Substitutions in a minibinder against a STAS/SEC14 domain-containing protein

The target is a STAS/SEC14 domain-containing protein from a Caldilineaceae bacterium.

Target sequence, possibly one domain of the protein: MTVIEVSAQIAVPDLLAAMEKLPTNELDELLQEARALQIRRKEEAELLSLIHWQLPPIQATRLKNLSQKQEEERITEEERRELLELTDMVEQADVERAEALWTLAQQRQLPLRDLLRQLNLERHLG

Starting binder: MSEEIREAAKQLVVDLLVYAPGAPKPYFYRVLRRIYGEEFNPTLEEHYDIVDEAAEEYLKELRSQ

Computed backbone of the complex, before any changes:
Amino acid sequence: MTVIEVSAQIAVPDLLAAMEKLPTNELDELLQEARALQIRRKEEAELLSLIHWQLPPIQATRLKNLSQKQEEERITEEERRELLELTDMVEQADVERAEALWTLAQQRQLPLRDLLRQLNLERHLG
Amino acid sequence: MSEEIREAAKQLVVDLLVYAPGAPKPYFYRVLRRIYGEEFNPTLEEHYDIVDEAAEEYLKELRSQ
């Protein structure tokens, strides 16, 4: 069967109508390929979400204030526990971000440094 | 730990230093463990050596610019 490749804009209802005309085995193959595409898109979106995650502003401000209290030796024991909890969250997220960067670089078949440049994550001057 | 994993880990730390140059050694250990799993199983001394070697390579790259 000869297939001619064309570029076109197709509305979803028209695409579905065309899919209804496919033989069952061809429709099954198309759906498998579509499912794989959907999984890859979800995986990339999840990786980007991890890479761009930031501590919510309220917690970031609290972390900054608690860190200052610790430096000034005026932190209470309860505040120290809260500081450790916030610090653990940030450290865990930082590790997950690094893994997500590596994973995304592998999926895009890029050296990690090139991905960092594409995402504007390089530390200029160190 | 295989020499292949050791070299891959060192190169990954070099690349991560571009992103996080002030990160402490435990950060790199945790990242490497997530990526390589049980294949990355250094002693503490081996881990420190890997990170120190990577840091030296990174600094040499900066000086040669």

All structures and binding effects here are model predictions, and experiments might show something different.

Q: Does L16→R + R34→K leave the starting binder's predicted affinity intact?

A: No, predicted affinity drops sharply, and no reliable binding pose emerges. Binder L16, in helix 1, originally rests on target L112, while R34, in helix 2, touches target V95 and forms a salt bridge with E99. Burying a charge at position 16 is a plausible cause, but neither substitution is tested alone.

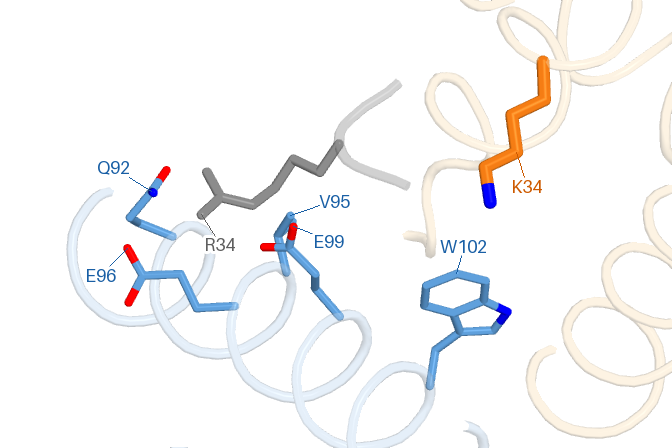
R34→K overlaid near target V95, E99 and W102, with the old side chain gray, the new one orange and target residues blue. Dashes in these pictures mark polar contacts in a single prediction; the discussion ignores those that don't recur across predictions.

Q: How would you describe the impact of Y58→L on the template, meaning the best design so far?

A: Strongly negative, the predictions say. Binder Y58, in helix 3, has no steady target contact, yet the variant cannot be placed with confidence. The contacts do not explain this; perhaps the ring supports the binder's own fold.

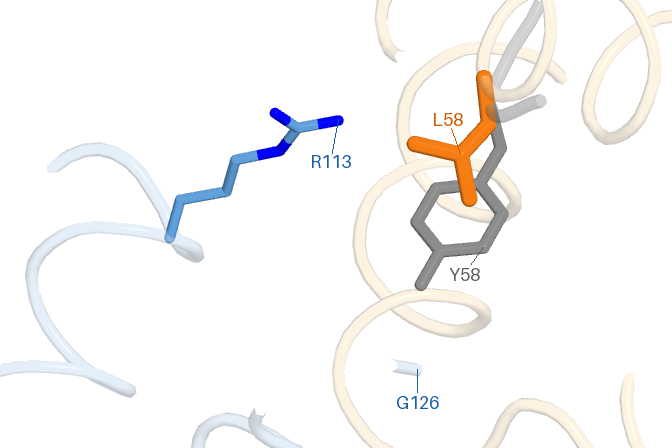
Y58→L overlaid, with target R113 and G126.

Q: How does V18→F + I35→F fare against the template?

A: It is predicted to fare far worse, with no dependable pose. Binder V18, in helix 1, lies against target R113 and E122 and shares a backbone hydrogen bond with R123. Binder I35, in helix 2, meets target W102. Either new ring might be too bulky.

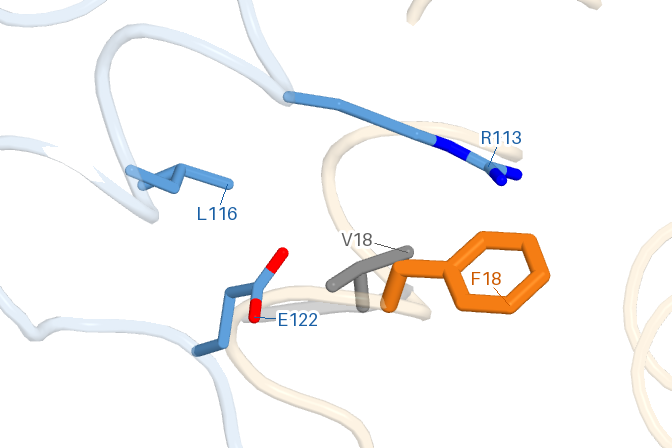
V18→F overlaid near target R113, L116 and E122.

Q: If the template acquires Y19→W, which way does binding move?

A: Downward, by prediction. Binder Y19, in helix 1, contacts target L101, L116 and L121. Tryptophan loses L121 but adds target R97, A98 and a backbone hydrogen bond to R123. Despite its wider reach, the larger ring may fit this leucine patch less comfortably.

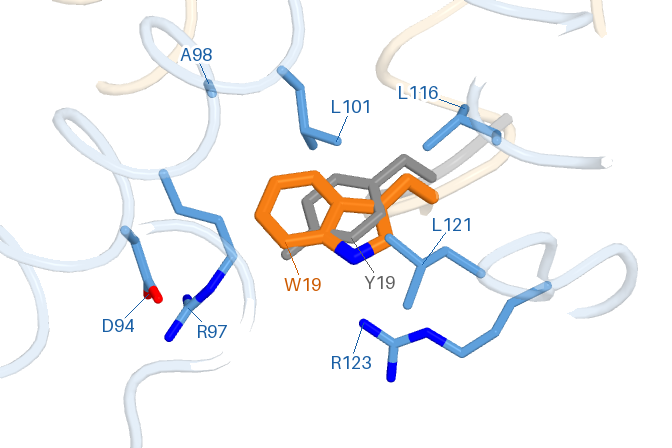
Y19→W among target R97, A98, L101, L116, L121 and R123.

Q: Is predicted binding stronger or weaker with V31→S?

A: Much weaker, and the pose becomes uncertain. Binder V31, in helix 2, sits against target V95 and A98. These nonpolar side chains offer a hydroxyl no hydrogen bond, which probably makes serine costly to bury.

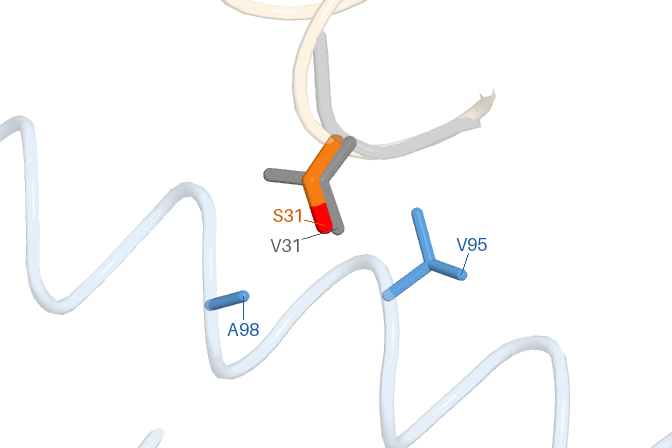
V31→S overlaid near target V95 and A98.

Q: Does V31→Y preserve affinity?

A: No, computed affinity falls steeply. Tyrosine meets target W102 instead of V95 and A98, and the binder shifts. Binder L16 gains target A98, and binder A20 and G22 reach target D94, but V18 loses target R113, E122 and the R123 backbone bond. The ring seems too large for the original seat.

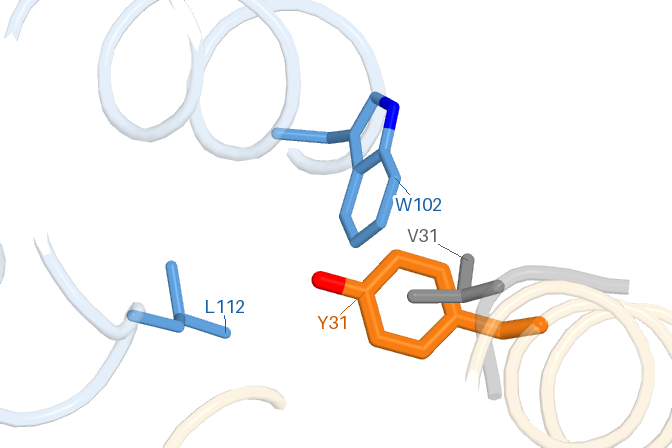
V31→Y overlaid near target W102 and L112.

Q: What impact does L44→E + R63→K have on binding?

A: A negligible one is predicted. Neither helix 3 position holds a target contact before or after, although binder Y19 picks up target R97. The starting design remains the template.

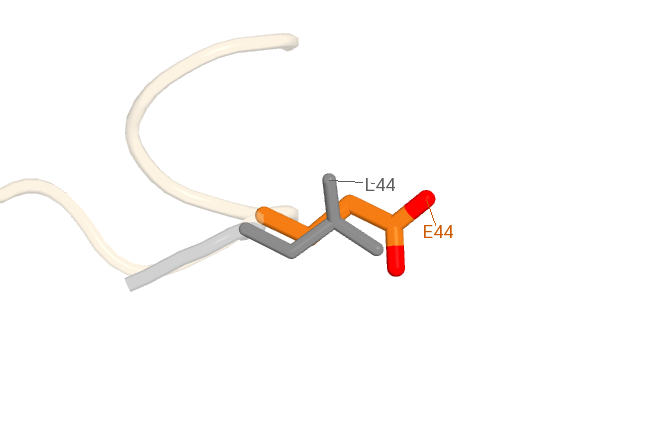
L44→E, with no target residue near enough to draw.

Q: How does Y19→L + V31→A compare with the template?

A: It fares better in the predictions and becomes the template. Binder L19 keeps target L101 and L116 while releasing L121, and A31 only grazes target V95 and A98. Elsewhere, binder I35 gains target E99, and binder L16 leaves target L112. Smaller nonpolar side chains may let the helices settle better, though neither substitution can be credited separately.

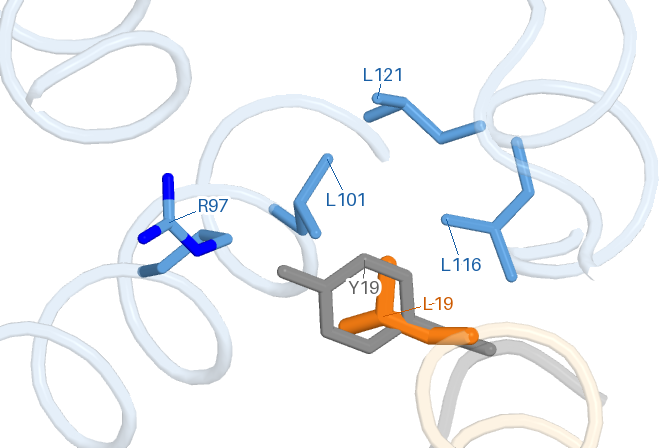
Y19→L among target R97, L101, L116 and L121.

Q: Suppose this template acquires L16→I: where does binding go?

A: Far downward, as modelled. Binder L16 now rests on target A98, whereas the isoleucine variant finds no convincing pose. The two are equally large and similarly nonpolar, so shape probably matters: isoleucine branches next to the backbone.

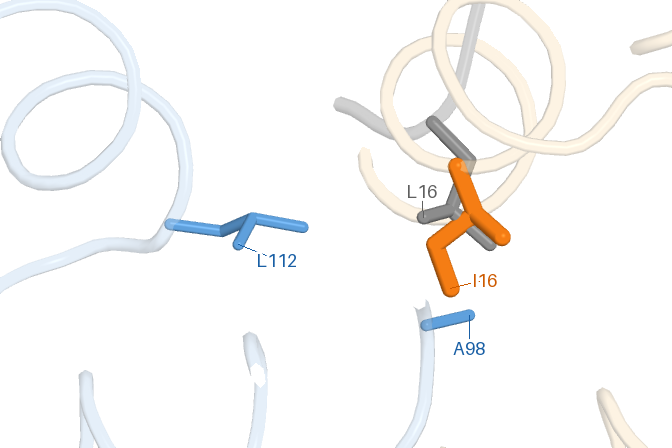
L16→I near target A98 and L112.

Q: Which word suits binding after I35→F, stronger or weaker?

A: Weaker, by a wide predicted margin. Binder I35 fits against target E99 and W102, and phenylalanine leaves the pose unresolved, possibly through crowding. This substitution could therefore account for the earlier V18→F + I35→F result by itself.

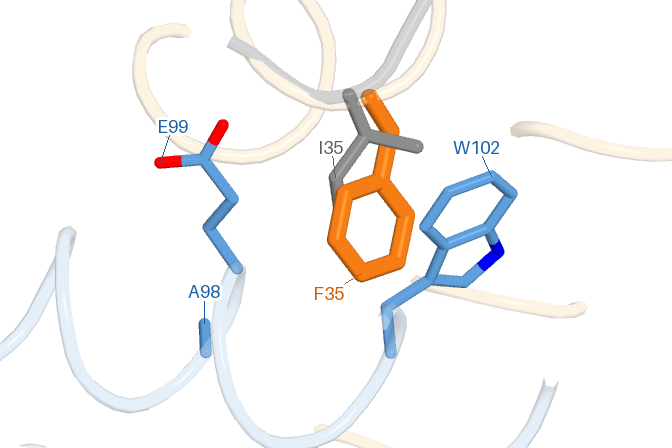
I35→F overlaid near target A98, E99 and W102.

Q: Does affinity stay intact with D15→P?

A: No, it is expected to drop. Binder D15, in helix 1, touches target L112 and forms a salt bridge with R113. Proline contacts target A98, W102 and L112 in a shifted pose, where binder Q11 gains target W102 and binder V14 gains target L112. However, the salt bridge goes, as does binder V18's hold on target R113, E122 and R123. Both the lost charge and helix distortion may contribute.

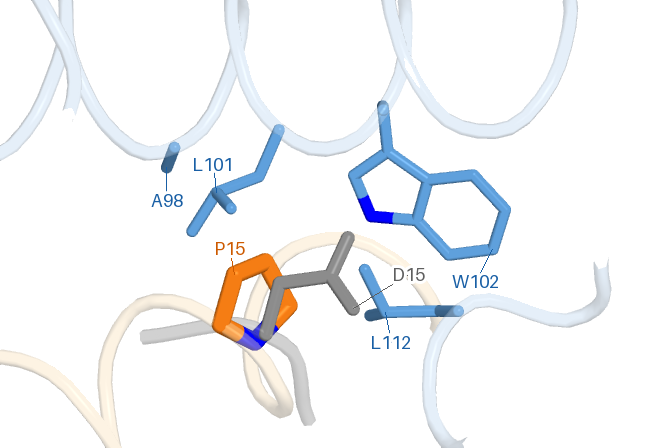
D15→P overlaid near target A98, L101, W102 and L112.

Q: How would you describe the effect of R30→K?

A: Negligible, by prediction, so the template keeps arginine. At this helix 2 position, lysine supplies the same charge, keeping the salt bridge to target E91 and the contact with V95. Binder L62 also gains target L125.

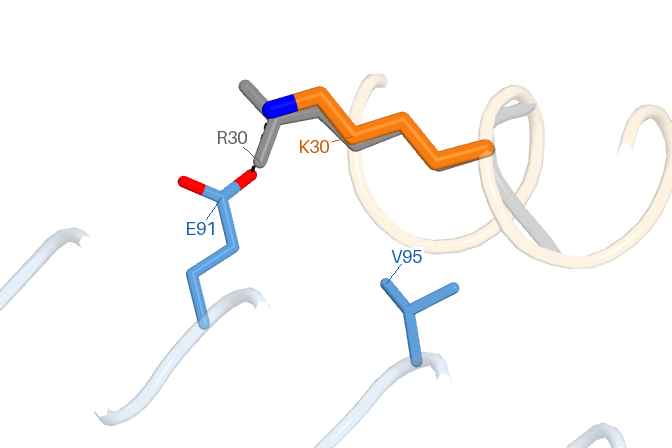
R30→K beside target E91 and V95.

Q: How does the Q11→I variant fare?

A: Far worse than the template in the predictions, with no trustworthy pose. Binder Q11, in helix 1, merely brushes target R113, so the contacts leave this large loss unexplained.

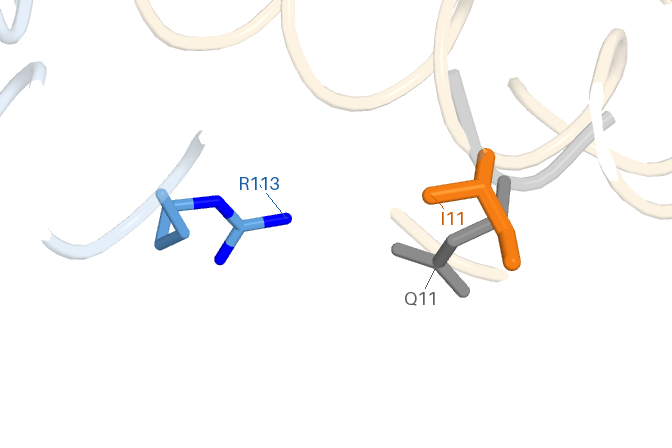
Q11→I overlaid near target R113.

Q: Which direction would binding take with V18→A?

A: Upward, as computed, and this variant becomes the template. Alanine gives up valine's contacts with target L116 and E122 but keeps R113 and the backbone bond to R123. A smaller side chain may ease that backbone pairing. The gain comes even though binder E61 now lies near target E122, another negative charge.

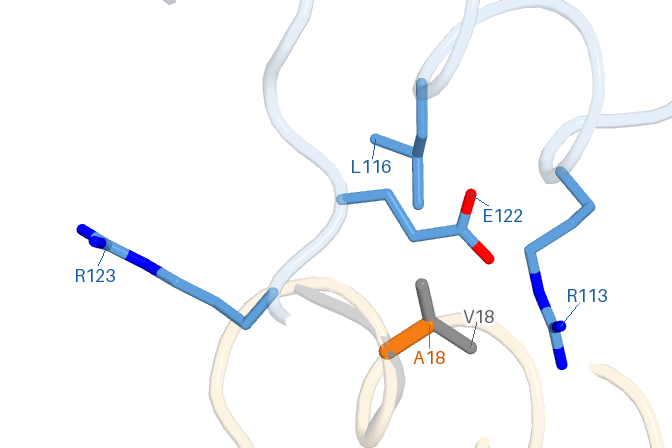
V18→A among target R113, L116, E122 and R123.

Q: Is the R30→M variant's binding stronger or weaker?

A: Neither; it is predicted to be about equal, and R30 stays. Methionine loses the salt bridge to target E91 and the hydrogen bond to Q92 but still covers V95. Those polar links apparently add little, perhaps because water competes for them.

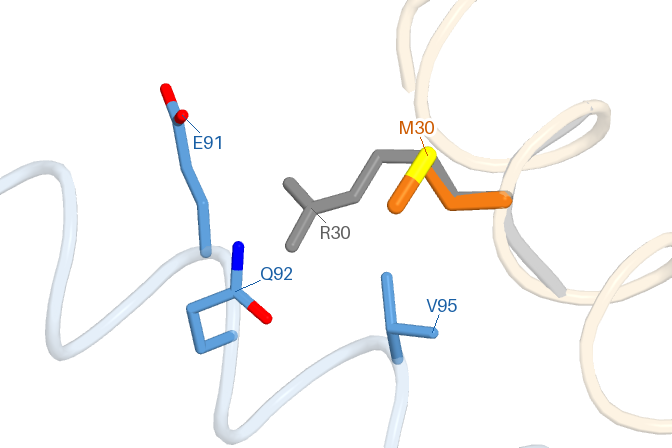
R30→M beside target E91, Q92 and V95.

Q: Does I5→Q + A20→M leave affinity intact?

A: Yes, predicted affinity holds about level, and neither is carried forward. Binder position 5, in helix 1, has no steady target contact either way. In the loop, M20 reaches target D94, which alanine does not, while binder L12 loses target W102.

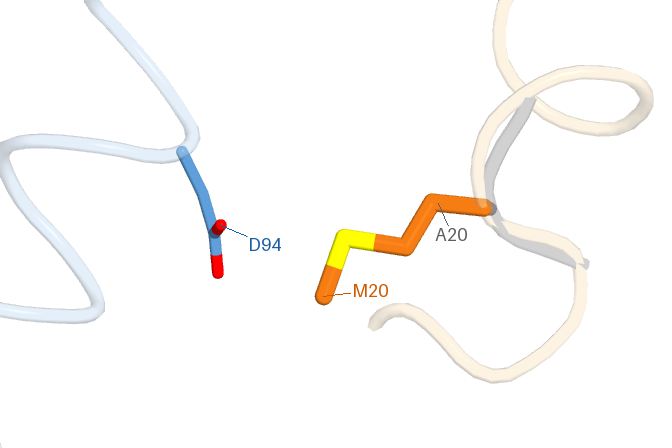
A20→M beside target D94.

Q: What is the impact of A20→M alone?

A: Negligible, as modelled, so the template is unchanged. Methionine again touches target D94, but a nonpolar side chain probably gains little against a charged one. By comparison, I5→Q also looks roughly neutral.

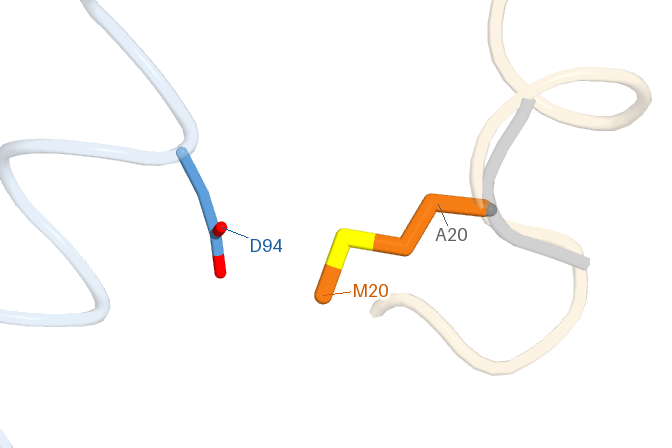
A20→M with target D94.

Q: How does L62→V fare against the template?

A: About equally in the predictions, and leucine stays. Binder L62, in helix 3, leans on target L125, while the shorter valine only skims target H124. This contact near the chain ends appears dispensable.

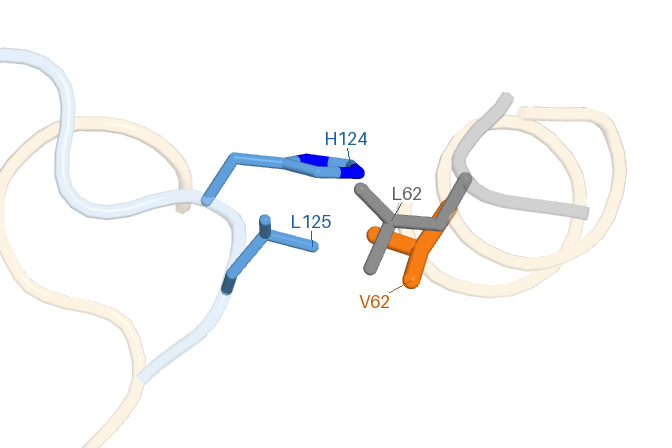
L62→V near target H124 and L125.

The best design overall carries V18→A + Y19→L + V31→A. It is predicted to bind far better than the start, with a confidently modelled interface.

Final binder: MSEEIREAAKQLVVDLLALAPGAPKPYFYRALRRIYGEEFNPTLEEHYDIVDEAAEEYLKELRSQ

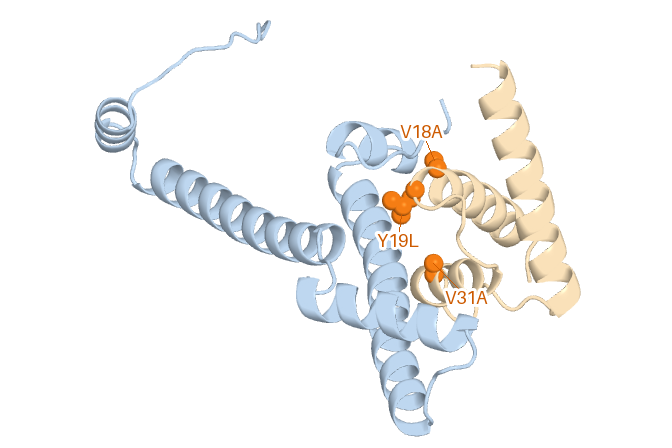
The final complex, with the target pale blue, the binder pale orange and side chains that differ from the start as orange spheres.

Q: What do the predictions favor in a binder for this target?

A: They favor compact nonpolar side chains along helices 1 and 2. Binder L12 and I35 meet target W102, L16 rests on target A98, and L19 covers target L101 and L116. Leucine at 19 is favored together with alanine at 31, and alanine suits position 18, whose backbone bonds to target R123. Around this core, binder Y27 touches target D94 and V95, acidic D15 and E61 pair with target R113, and basic R34 pairs with target E99. Binder position 30 accepts arginine, lysine or methionine, all long enough to reach target V95, and positions 5, 20, 44, 62 and 63 tolerate the substitutions tried.

The predictions disfavor tryptophan at binder position 19, serine or tyrosine at 31, phenylalanine at 35, isoleucine at 16 and proline at 15. They also favor keeping binder Q11 and Y58, where a substitution can be costly despite little or no contact with the target.